The target is an integrase DNA-binding domain-containing protein from Sphingomonadaceae, and the sequence used may represent just one of its domains. The binding site spans a helix and the helical and loop segments that follow it, mixing charged side chains with hydrophobic ones.

Target sequence: MLTDAAVRRIKPRDKAFKTQDMHGMYLLVQPGGGRYWRWDYRHDGKRGTVALGVYPNVSLKEARERRENARKLLEKGINPSSYGKLTRGVAAFRPEIRSPPSPTNG

The binder was a 118-residue nanobody, with this starting sequence: QVQLQESGGGLVQPGGSLRLSCIASGRTFSIYALGWFRQVPGKERTFVSGIVVIDGKIYYVNSVKGRFTISRDRAKNTVYLQMNSLKPEDTAVYYCAARNVDDMKNYWGQGTQVTVSS

Co-folded model of the target and the binder:
């Protein structure tokens, strides 16, 4: 389990490496210094990975919040990689009040 | 569950700028999408810009690309819409929106009027 202090002290190495937090979330550290939050999970027996953001713009606390929200989507049967990858984020704001009938119900 | 309060609307000349703010309160840690919609009288609300919180991706409708910038201040639970190079066509009531993963419902603010007079 990572702490804020531990994350701040991590330095790049010659090769990319992972530093584990909890529940399949980790910080991927690239040789160029980039630090990326990732979450590994399973859906329908297959492994998937969600990009949760870039440290330090995305803090440890926020990465954990994003992971929890992705986990809740997974519990509802929604693959979090497909949801974000398909850019259905615009569609995620569909009004609860249905528009008049049309050929496409989004 | 989630309460949203917009501010920053007003009257501005074409080519002018406004910055809208939206403060979220309540169960904000379960919000997975944040954004802005706008509505002209007699028409449906239409998407302007949004952030998908899970992966941080940002989206704009084509008519505002290059002119509007969405951002958020996590510490203040606030999302912003910086609107530059405003046109009369941008005149609308602007609504902040949030989608909660717990109930899969959209939450809306009261709206703030933006008027671009020519």
């Amino acid at each position: 389990m990572l702490t804020d202090a531990a994350v701040r002290r991590i330095k790049p190495r010659d090769k990319a490496f992972k530093t584990q937090d909890m529940h399949g979330m980790y910080l991927l550290v690239q040789p160029g210094g980039g630090r990326y939050w990732r979450w590994d999970y399973r859906h329908d027996g297959k492994r998937g990975t969600v990009a949760l953001g870039v440290y330090p713009n995305v803090s440890l606390k926020e990465a954990r919040e994003r992971r929890e929200n992705a986990r809740k989507l997974l519990e509802k049967g929604i693959n979090p990689s497909s949801y974000g990858k398909l850019t259905r984020g615009v569609a995620a704001f569909r009004p609860e009040i249905r528009s008049p009938p049309s050929p496409t119900n989004g | 569950q989630v309460q949203l309060q917009e501010s920053g609307g007003g009257l501005v000349q074409p080519g002018g700028s406004l910055r809208l703010s939206c403060i979220a309160s309540g169960r904000t840690f379960s919000i997975y999408a944040l954004g802005w919609f706008r509505q002209v009288p007699g028409k449906e609300r239409t998407f302007v810009s949004g952030i998908v919180v899970i992966d941080g991706k940002i989206y704009y409708v084509n008519s505002v690309k290059g002119r509007f910038t969405i951002s958020r201040d996590r510490a203040k639970n606030t999302v912003y819409l910086q609107m530059n190079s405003l046109k009369p066509e941008d005149t609308a009531v602007y609504y902040c929106a949030a989608r909660n993963v717990d109930d899969m419902k959209n939450y809306w603010g009261q709206g703030t009027q933006v008027t671009v007079s020519s």

Residues are numbered sequentially along each chain, not by an antibody scheme. All structures here were modelled, so every effect on binding is a prediction rather than a measurement.

## Variant 1: F29V

F29V scored above the starting design and was carried forward. In the binder's CDR1, Phe29 had made a backbone hydrogen bond to target Asn69. Val29 kept that bond, which needs no particular side chain, and also packed against target Glu65. The smaller residue may have fitted more easily beside the helix.

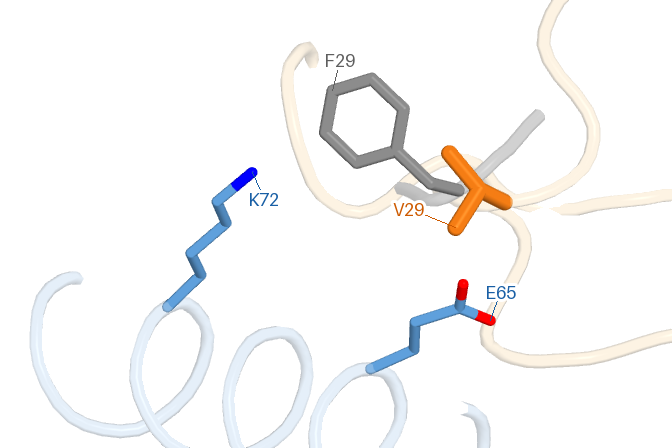
F29V is shown near target Glu65 and Lys72, with the old side chain gray, the new one orange and target residues blue. Throughout, dashed lines are the polar contacts of just the one model drawn; the description keeps to bonds found in a majority of the models.

## Variant 2: S30G/G35S

S30G/G35S was predicted to strengthen binding and became the best design so far. Both positions lie in CDR1. Residue 30 only grazed target Asn69 before and after, while residue 35 traded a faint contact with target Phe93 for one with Thr87.

The pose shifted. Binder Tyr32, Phe37 and Phe47 gained packing on target Leu86, Val90 and Thr87, respectively, while Val29 lost its contacts and Ala33 left target Phe93. The new seating may explain the gain, but neither substitution can be credited alone.

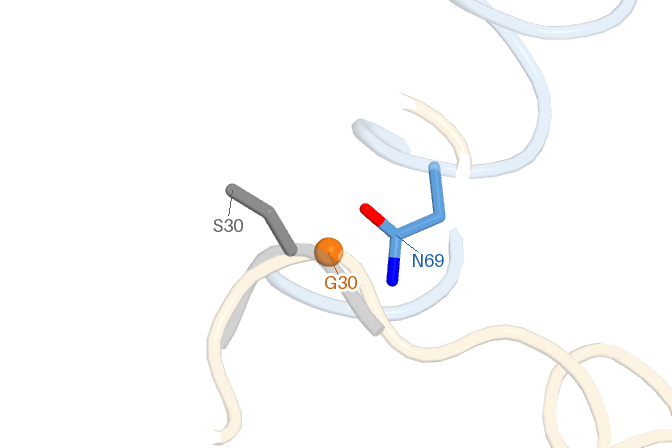
S30G is shown beside target Asn69.

## Variant 3: Y32G/I54A

Y32G/I54A scored far below the best design so far and was discarded. Tyr32 in CDR1 had packed on target Leu73 and Leu86, and Ile54 in CDR2 on Asn69, Ala70, Leu73 and Tyr83. The variant could not be placed reliably on the target. Removing so much hydrophobic surface probably undermined the interface, although the two losses cannot be separated.

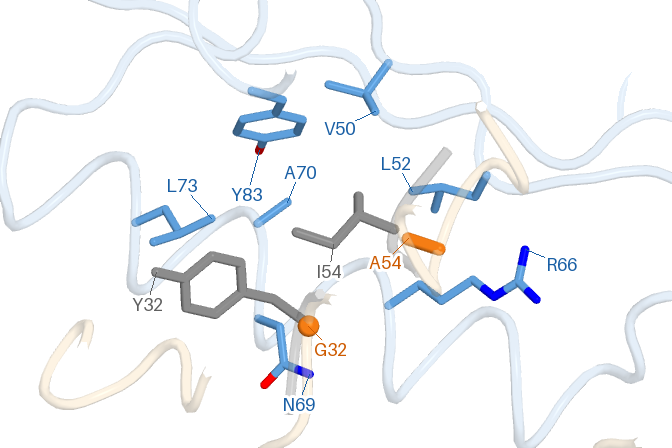
Y32G/I54A is overlaid on the earlier pose, near target Arg66, Asn69, Ala70, Leu73 and Tyr83.

## Variant 4: D55S

D55S was predicted to weaken binding sharply and was dropped. Asp55 in CDR2 had only brushed target Ala51 and Tyr83, and Ser55 brushed Ala51 alone. Yet the pose moved, undoing the packing of binder Tyr32 on Leu86, Phe37 on Val90 and Phe47 on Thr87. The faint direct contacts do not explain this; the aspartate may have supported the loop's shape or charge balance.

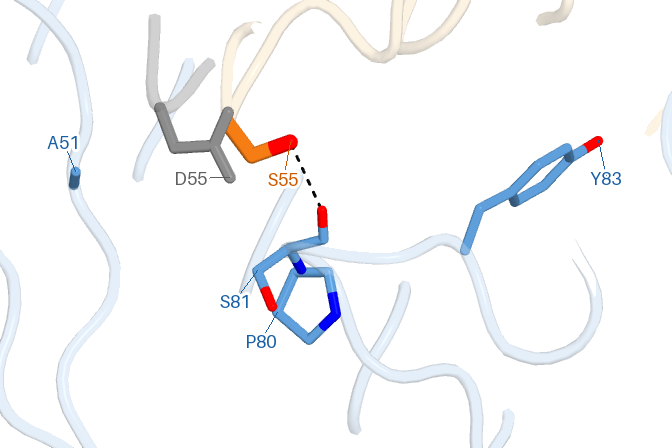
D55S is shown with target Ala51, Pro80, Ser81 and Tyr83.

## Variant 5: Y59W/D102T

Y59W/D102T scored far below the best design so far and was set aside. Tyr59 in CDR2 had rested on target Gly84, and Asp102 in CDR3 had formed a salt bridge with target Lys72. No dependable pose emerged for the variant. The bulkier ring, the lost charge or both could have been responsible.

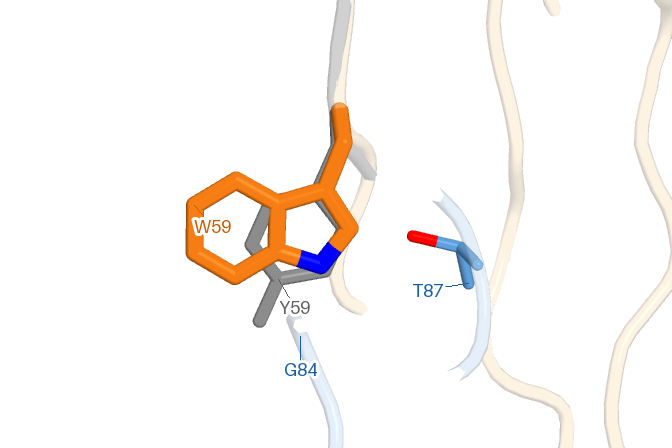
Y59W is overlaid on the earlier pose, beside target Gly84 and Thr87.

## Variant 6: M104L

M104L was predicted to strengthen binding and was kept. Met104 in CDR3 had packed on target Leu73 and Lys76, whereas Leu104 packed on Lys76 and Ile78. Binder Asp102 also gained a backbone hydrogen bond to Lys76. Leucine is branched and less flexible than methionine, and may have settled the loop against the end of the target helix.

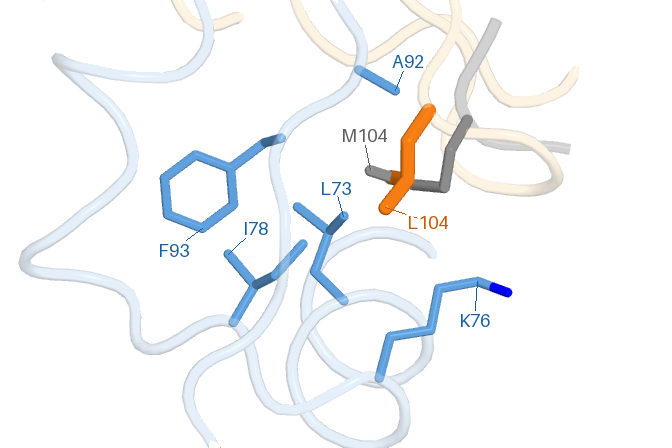
M104L is shown among target Leu73, Lys76, Ile78, Ala92 and Phe93.

## Variant 7: Y32F/V53T

Y32F/V53T scored above the best design so far and replaced it. Phe32 retained the tyrosine's packing on target Leu73 and Leu86, nonpolar partners that offer little to a hydroxyl. In CDR2, Val53 had scarcely reached target Arg66, while Thr53 made a backbone hydrogen bond to it. Binder Arg99 gained packing on target Leu86, and Arg74 lost packing on target Asn57. Either substitution, or both, could account for the gain.

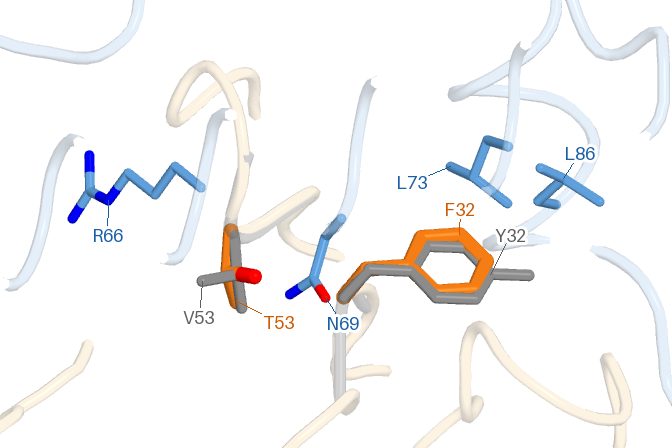
Y32F/V53T is shown with target Arg66, Asn69, Leu73 and Leu86.

## Variant 8: G30T/K105D

G30T/K105D scored about level with the best design so far and was not adopted. Thr30, like glycine, only skimmed target Asn69. In CDR3, Asp105 packed on target Ala92, which the lysine had hardly reached. Binder Val29 and Arg74 added packing on target Glu65 and Glu62, respectively, showing that extra contacts need not improve predicted binding.

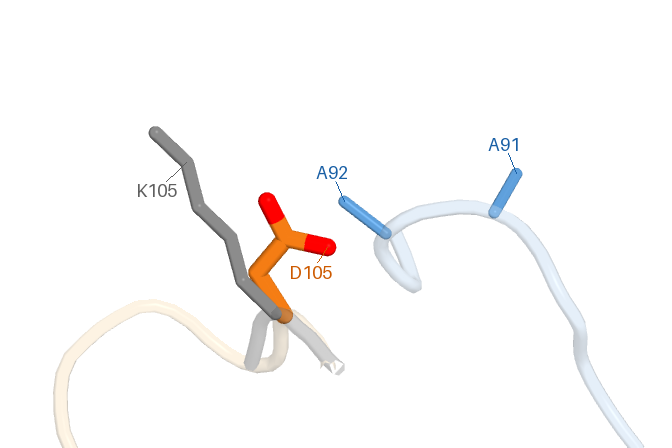
K105D is shown next to target Ala91 and Ala92.

## Variant 9: I54T/N106D

I54T/N106D was predicted to weaken binding greatly and was discarded. Thr54 still packed on target Asn69 and Ala70 but lost the isoleucine's contact with Tyr83. In CDR3, Asn106 had hydrogen-bonded to the backbone of target Gly89 and Val90; Asp106 instead packed on Phe93 and bonded to the Arg94 backbone.

The pose shifted, breaking contacts that the best design so far made from binder Phe32 to Leu86, Ser35 to the Thr87 backbone and Phe37 to Arg88. Reduced hydrophobic bulk or the new charge might have triggered the move.

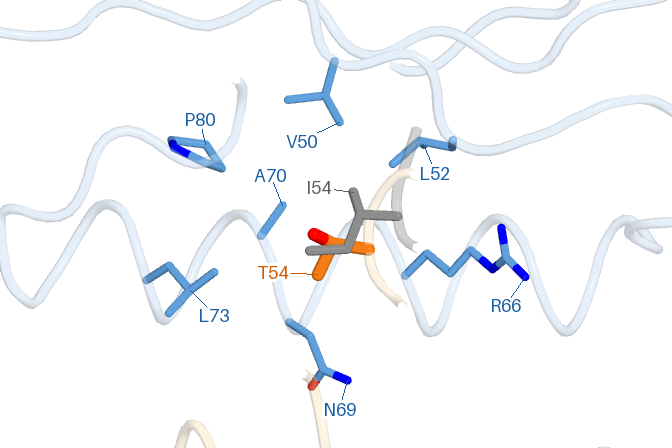
I54T is shown near target Leu52, Arg66, Asn69, Ala70 and Leu73.

## Variant 10: G30I/N106V

G30I/N106V scored far below the best design so far and was not kept. Ile30 lightly touched target Lys72 as well as Asn69. Val106 remained near target Gly89 and Val90 but could not make the asparagine's hydrogen bonds. Binder Arg74 exchanged its bonds to target Asn57 for a salt bridge with Glu65. Both new side chains are β-branched and might have strained their loops, but the contacts do not identify the cause.

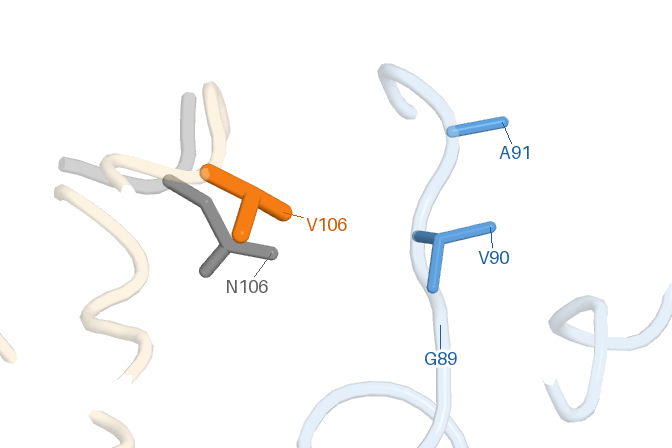
N106V is shown beside target Gly89, Val90 and Ala91.

## Variant 11: F32L

F32L was predicted to weaken binding substantially and was dropped. Leu32 kept the contact with target Leu73 but packed on Tyr83 in place of Leu86. As the pose moved, binder Ala33, Ser35 and Phe37 met target Phe93, and the contacts of Ser35 with Thr87 and Phe37 with Arg88 and Gly89 disappeared. Hydrophobicity alone was apparently insufficient: a broad aromatic ring seems better suited to spanning the two target leucines.

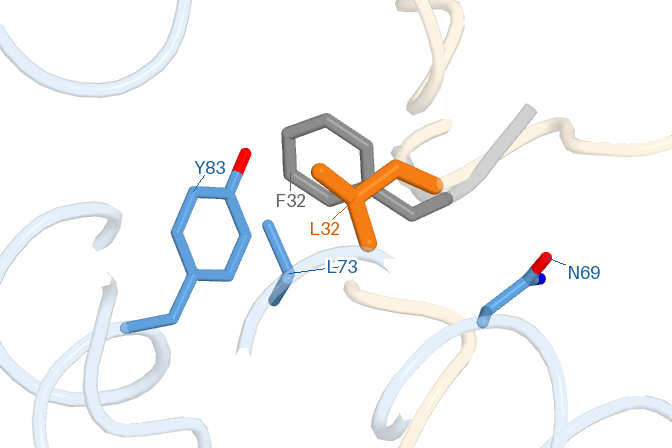
F32L is shown with target Asn69, Leu73 and Tyr83, the old binder overlaid on the new pose.

## Variant 12: G30S/L104M

G30S/L104M, which restored two starting residues, scored below the best design so far and was set aside. Ser30 made only glancing contact with target Asn69 and Lys72. Leu104 had by now packed on target Lys76, Ile78, Phe93 and Pro95, with a backbone hydrogen bond to Phe93; Met104 reached only Leu73 and Lys76. The pose shifted, and binder Phe32 again left Leu86. This agreed with the earlier preference for leucine, though Ser30 may have contributed.

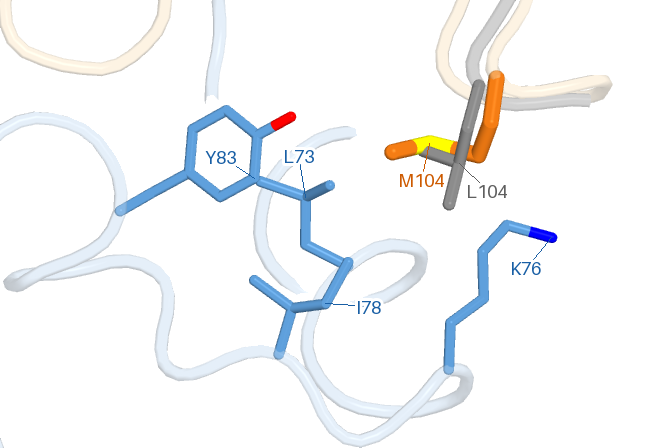
L104M is shown with target Leu73, Lys76, Ile78 and Tyr83, the old binder overlaid on the new pose.

## Variant 13: D102N

D102N was predicted to weaken binding and was not retained. Asn102 preserved the backbone hydrogen bond to target Lys76, but the salt bridge with Lys72 became an ordinary hydrogen bond. Because asparagine and aspartate are nearly the same shape, the comparison suggests that the negative charge itself mattered.

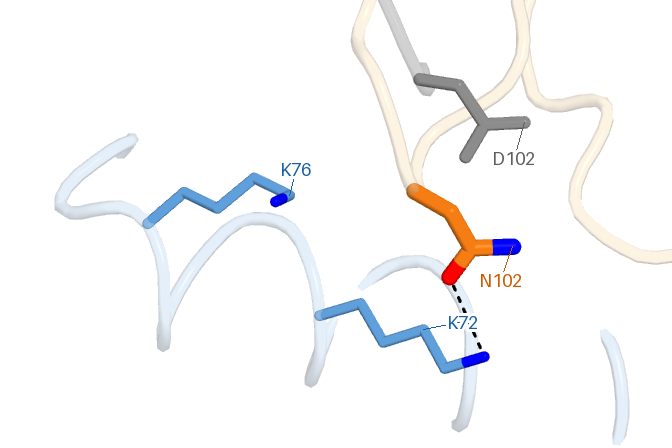
D102N is shown with target Lys72 and Lys76.

## Variant 14: I54L

I54L scored below the best design so far and was discarded. Leu54 kept the packing on target Ala70 and Tyr83 but contacted Arg66 instead of Asn69. The two side chains have the same size and differ in where they branch, so isoleucine's shape probably matched this part of the helix better.

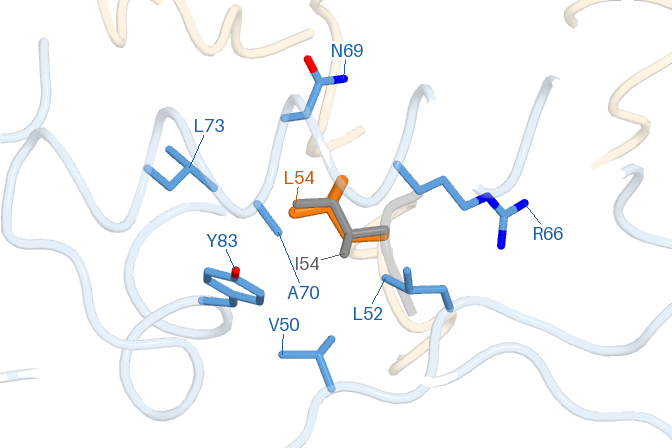
I54L is shown among target Arg66, Asn69, Ala70, Leu73 and Tyr83.

## Variant 15: N106L

N106L left predicted binding essentially unchanged and was not adopted. Leu106 only brushed target Gly89, giving up the hydrogen bonds to the Gly89 and Val90 backbone. Binder Arg99 and Leu104 also lost bonds to the backbone of target Ala91 and Phe93, respectively. The asparagine's bonds therefore seem dispensable, and their loss alone is unlikely to explain the earlier double variants containing Asp106 or Val106.

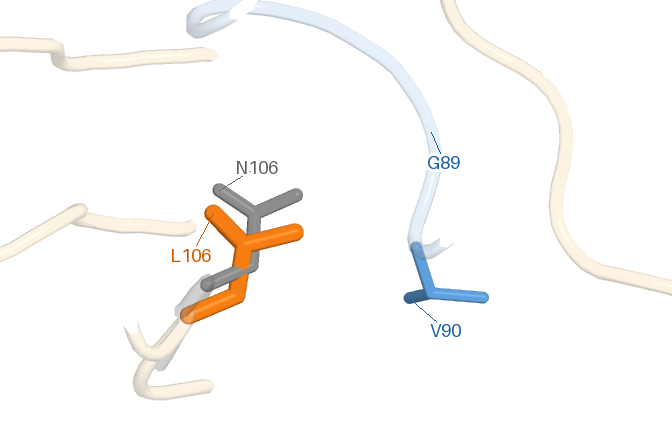
N106L is shown beside target Gly89 and Val90.

## Variant 16: Y59N

Y59N was predicted to weaken binding and was dropped. Tyr59 had lain against target Gly84 and Arg88, whereas the shorter Asn59 packed on Tyr83. Nearby contacts rearranged, with binder Lys57 gaining Tyr83 and Ile54 losing it. The tyrosine ring probably supplied a flat surface for the glycine and the long arginine side chain that a small amide could not replace.

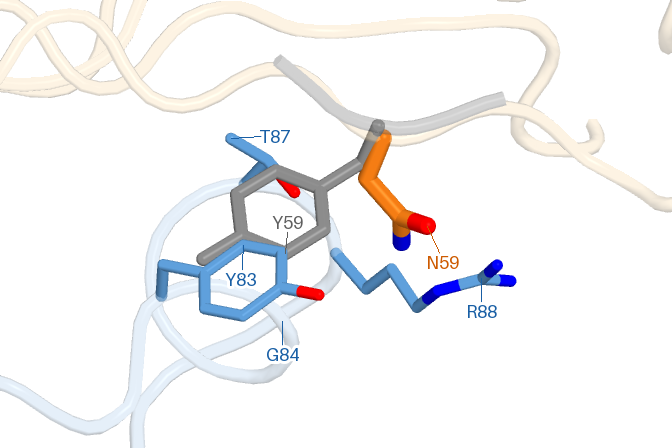
Y59N is shown with target Tyr83, Gly84, Thr87 and Arg88.

## Variant 17: I51V/V101F

I51V/V101F scored far below the best design so far and was not kept. Ile51 in CDR2 had made only marginal contact with target Thr87, while Val101 in CDR3 had nestled among Asn69, Lys72 and Leu73. The variant's pose was too uncertain to assign contacts. Phenylalanine may have crowded the helix, although an effect of Val51 cannot be excluded.

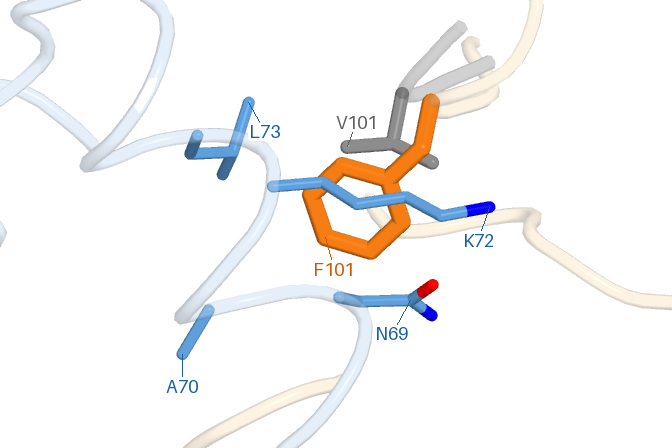
V101F is overlaid on the earlier pose, near target Asn69, Ala70, Lys72 and Leu73.

## Variant 18: S35T

S35T scored about the same as the best design so far, which stayed in place. Thr35 kept the serine's hydrogen bond to the backbone of target Thr87. Both residues carry a hydroxyl, and the extra methyl group was apparently tolerated without benefit.

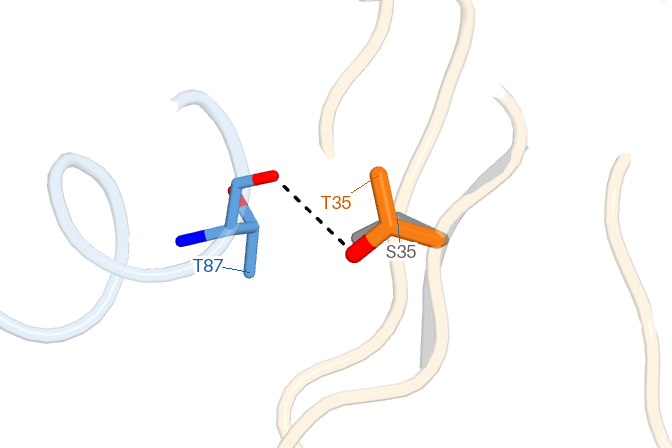
S35T is shown with target Thr87.

## What the predictions favor

The best design overall was variant 7, carrying F29V/S30G/Y32F/G35S/V53T/M104L. It scored far above the starting design, and its interface was modelled with confidence.

Final sequence: QVQLQESGGGLVQPGGSLRLSCIASGRTVGIFALSWFRQVPGKERTFVSGIVTIDGKIYYVNSVKGRFTISRDRAKNTVYLQMNSLKPEDTAVYYCAARNVDDLKNYWGQGTQVTVSS

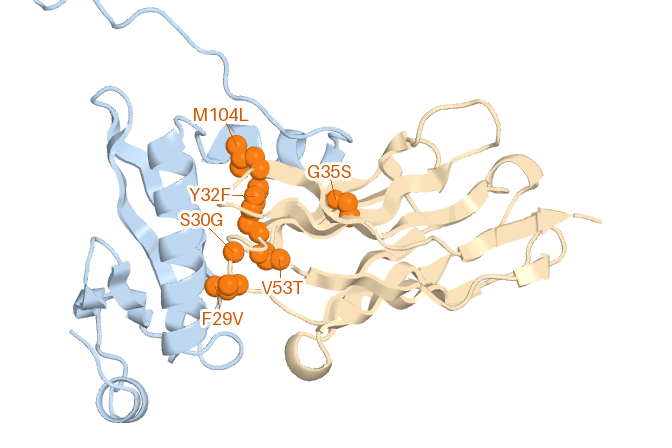
The final complex is shown with the target pale blue, the binder pale orange and the side chains that differ from the start as orange spheres.

The predictions favor a binder that grips both the target helix and the stretch from Tyr83 to Pro95. At the core, they favor an aromatic residue at binder position 32 across target Leu73 and Leu86, isoleucine at 54 against Asn69, Ala70 and Tyr83, and tyrosine at 59 over Gly84 and Arg88. In CDR3, they favor a negative charge at 102 facing target Lys72 and leucine at 104 beside Lys76 and Ile78. A compact residue at 101 also seems suitable, though it was never varied alone.

Serine or threonine at binder position 35 can bond to the target's Thr87 backbone. Binder Phe37, Phe47, Arg99 and Trp108 also engaged the stretch from Leu86 to Ala91, but were not substituted. Position 106 accepted leucine as well as asparagine.

The predictions argue against shrinking the rings at binder positions 32 and 59, changing the branching at 54, neutralizing Asp102, or replacing Asp55 with serine despite its slight contact. Above all, they favor preserving the pose in which residue 32 rests on target Leu86, since every variant seen to lose that contact scored lower.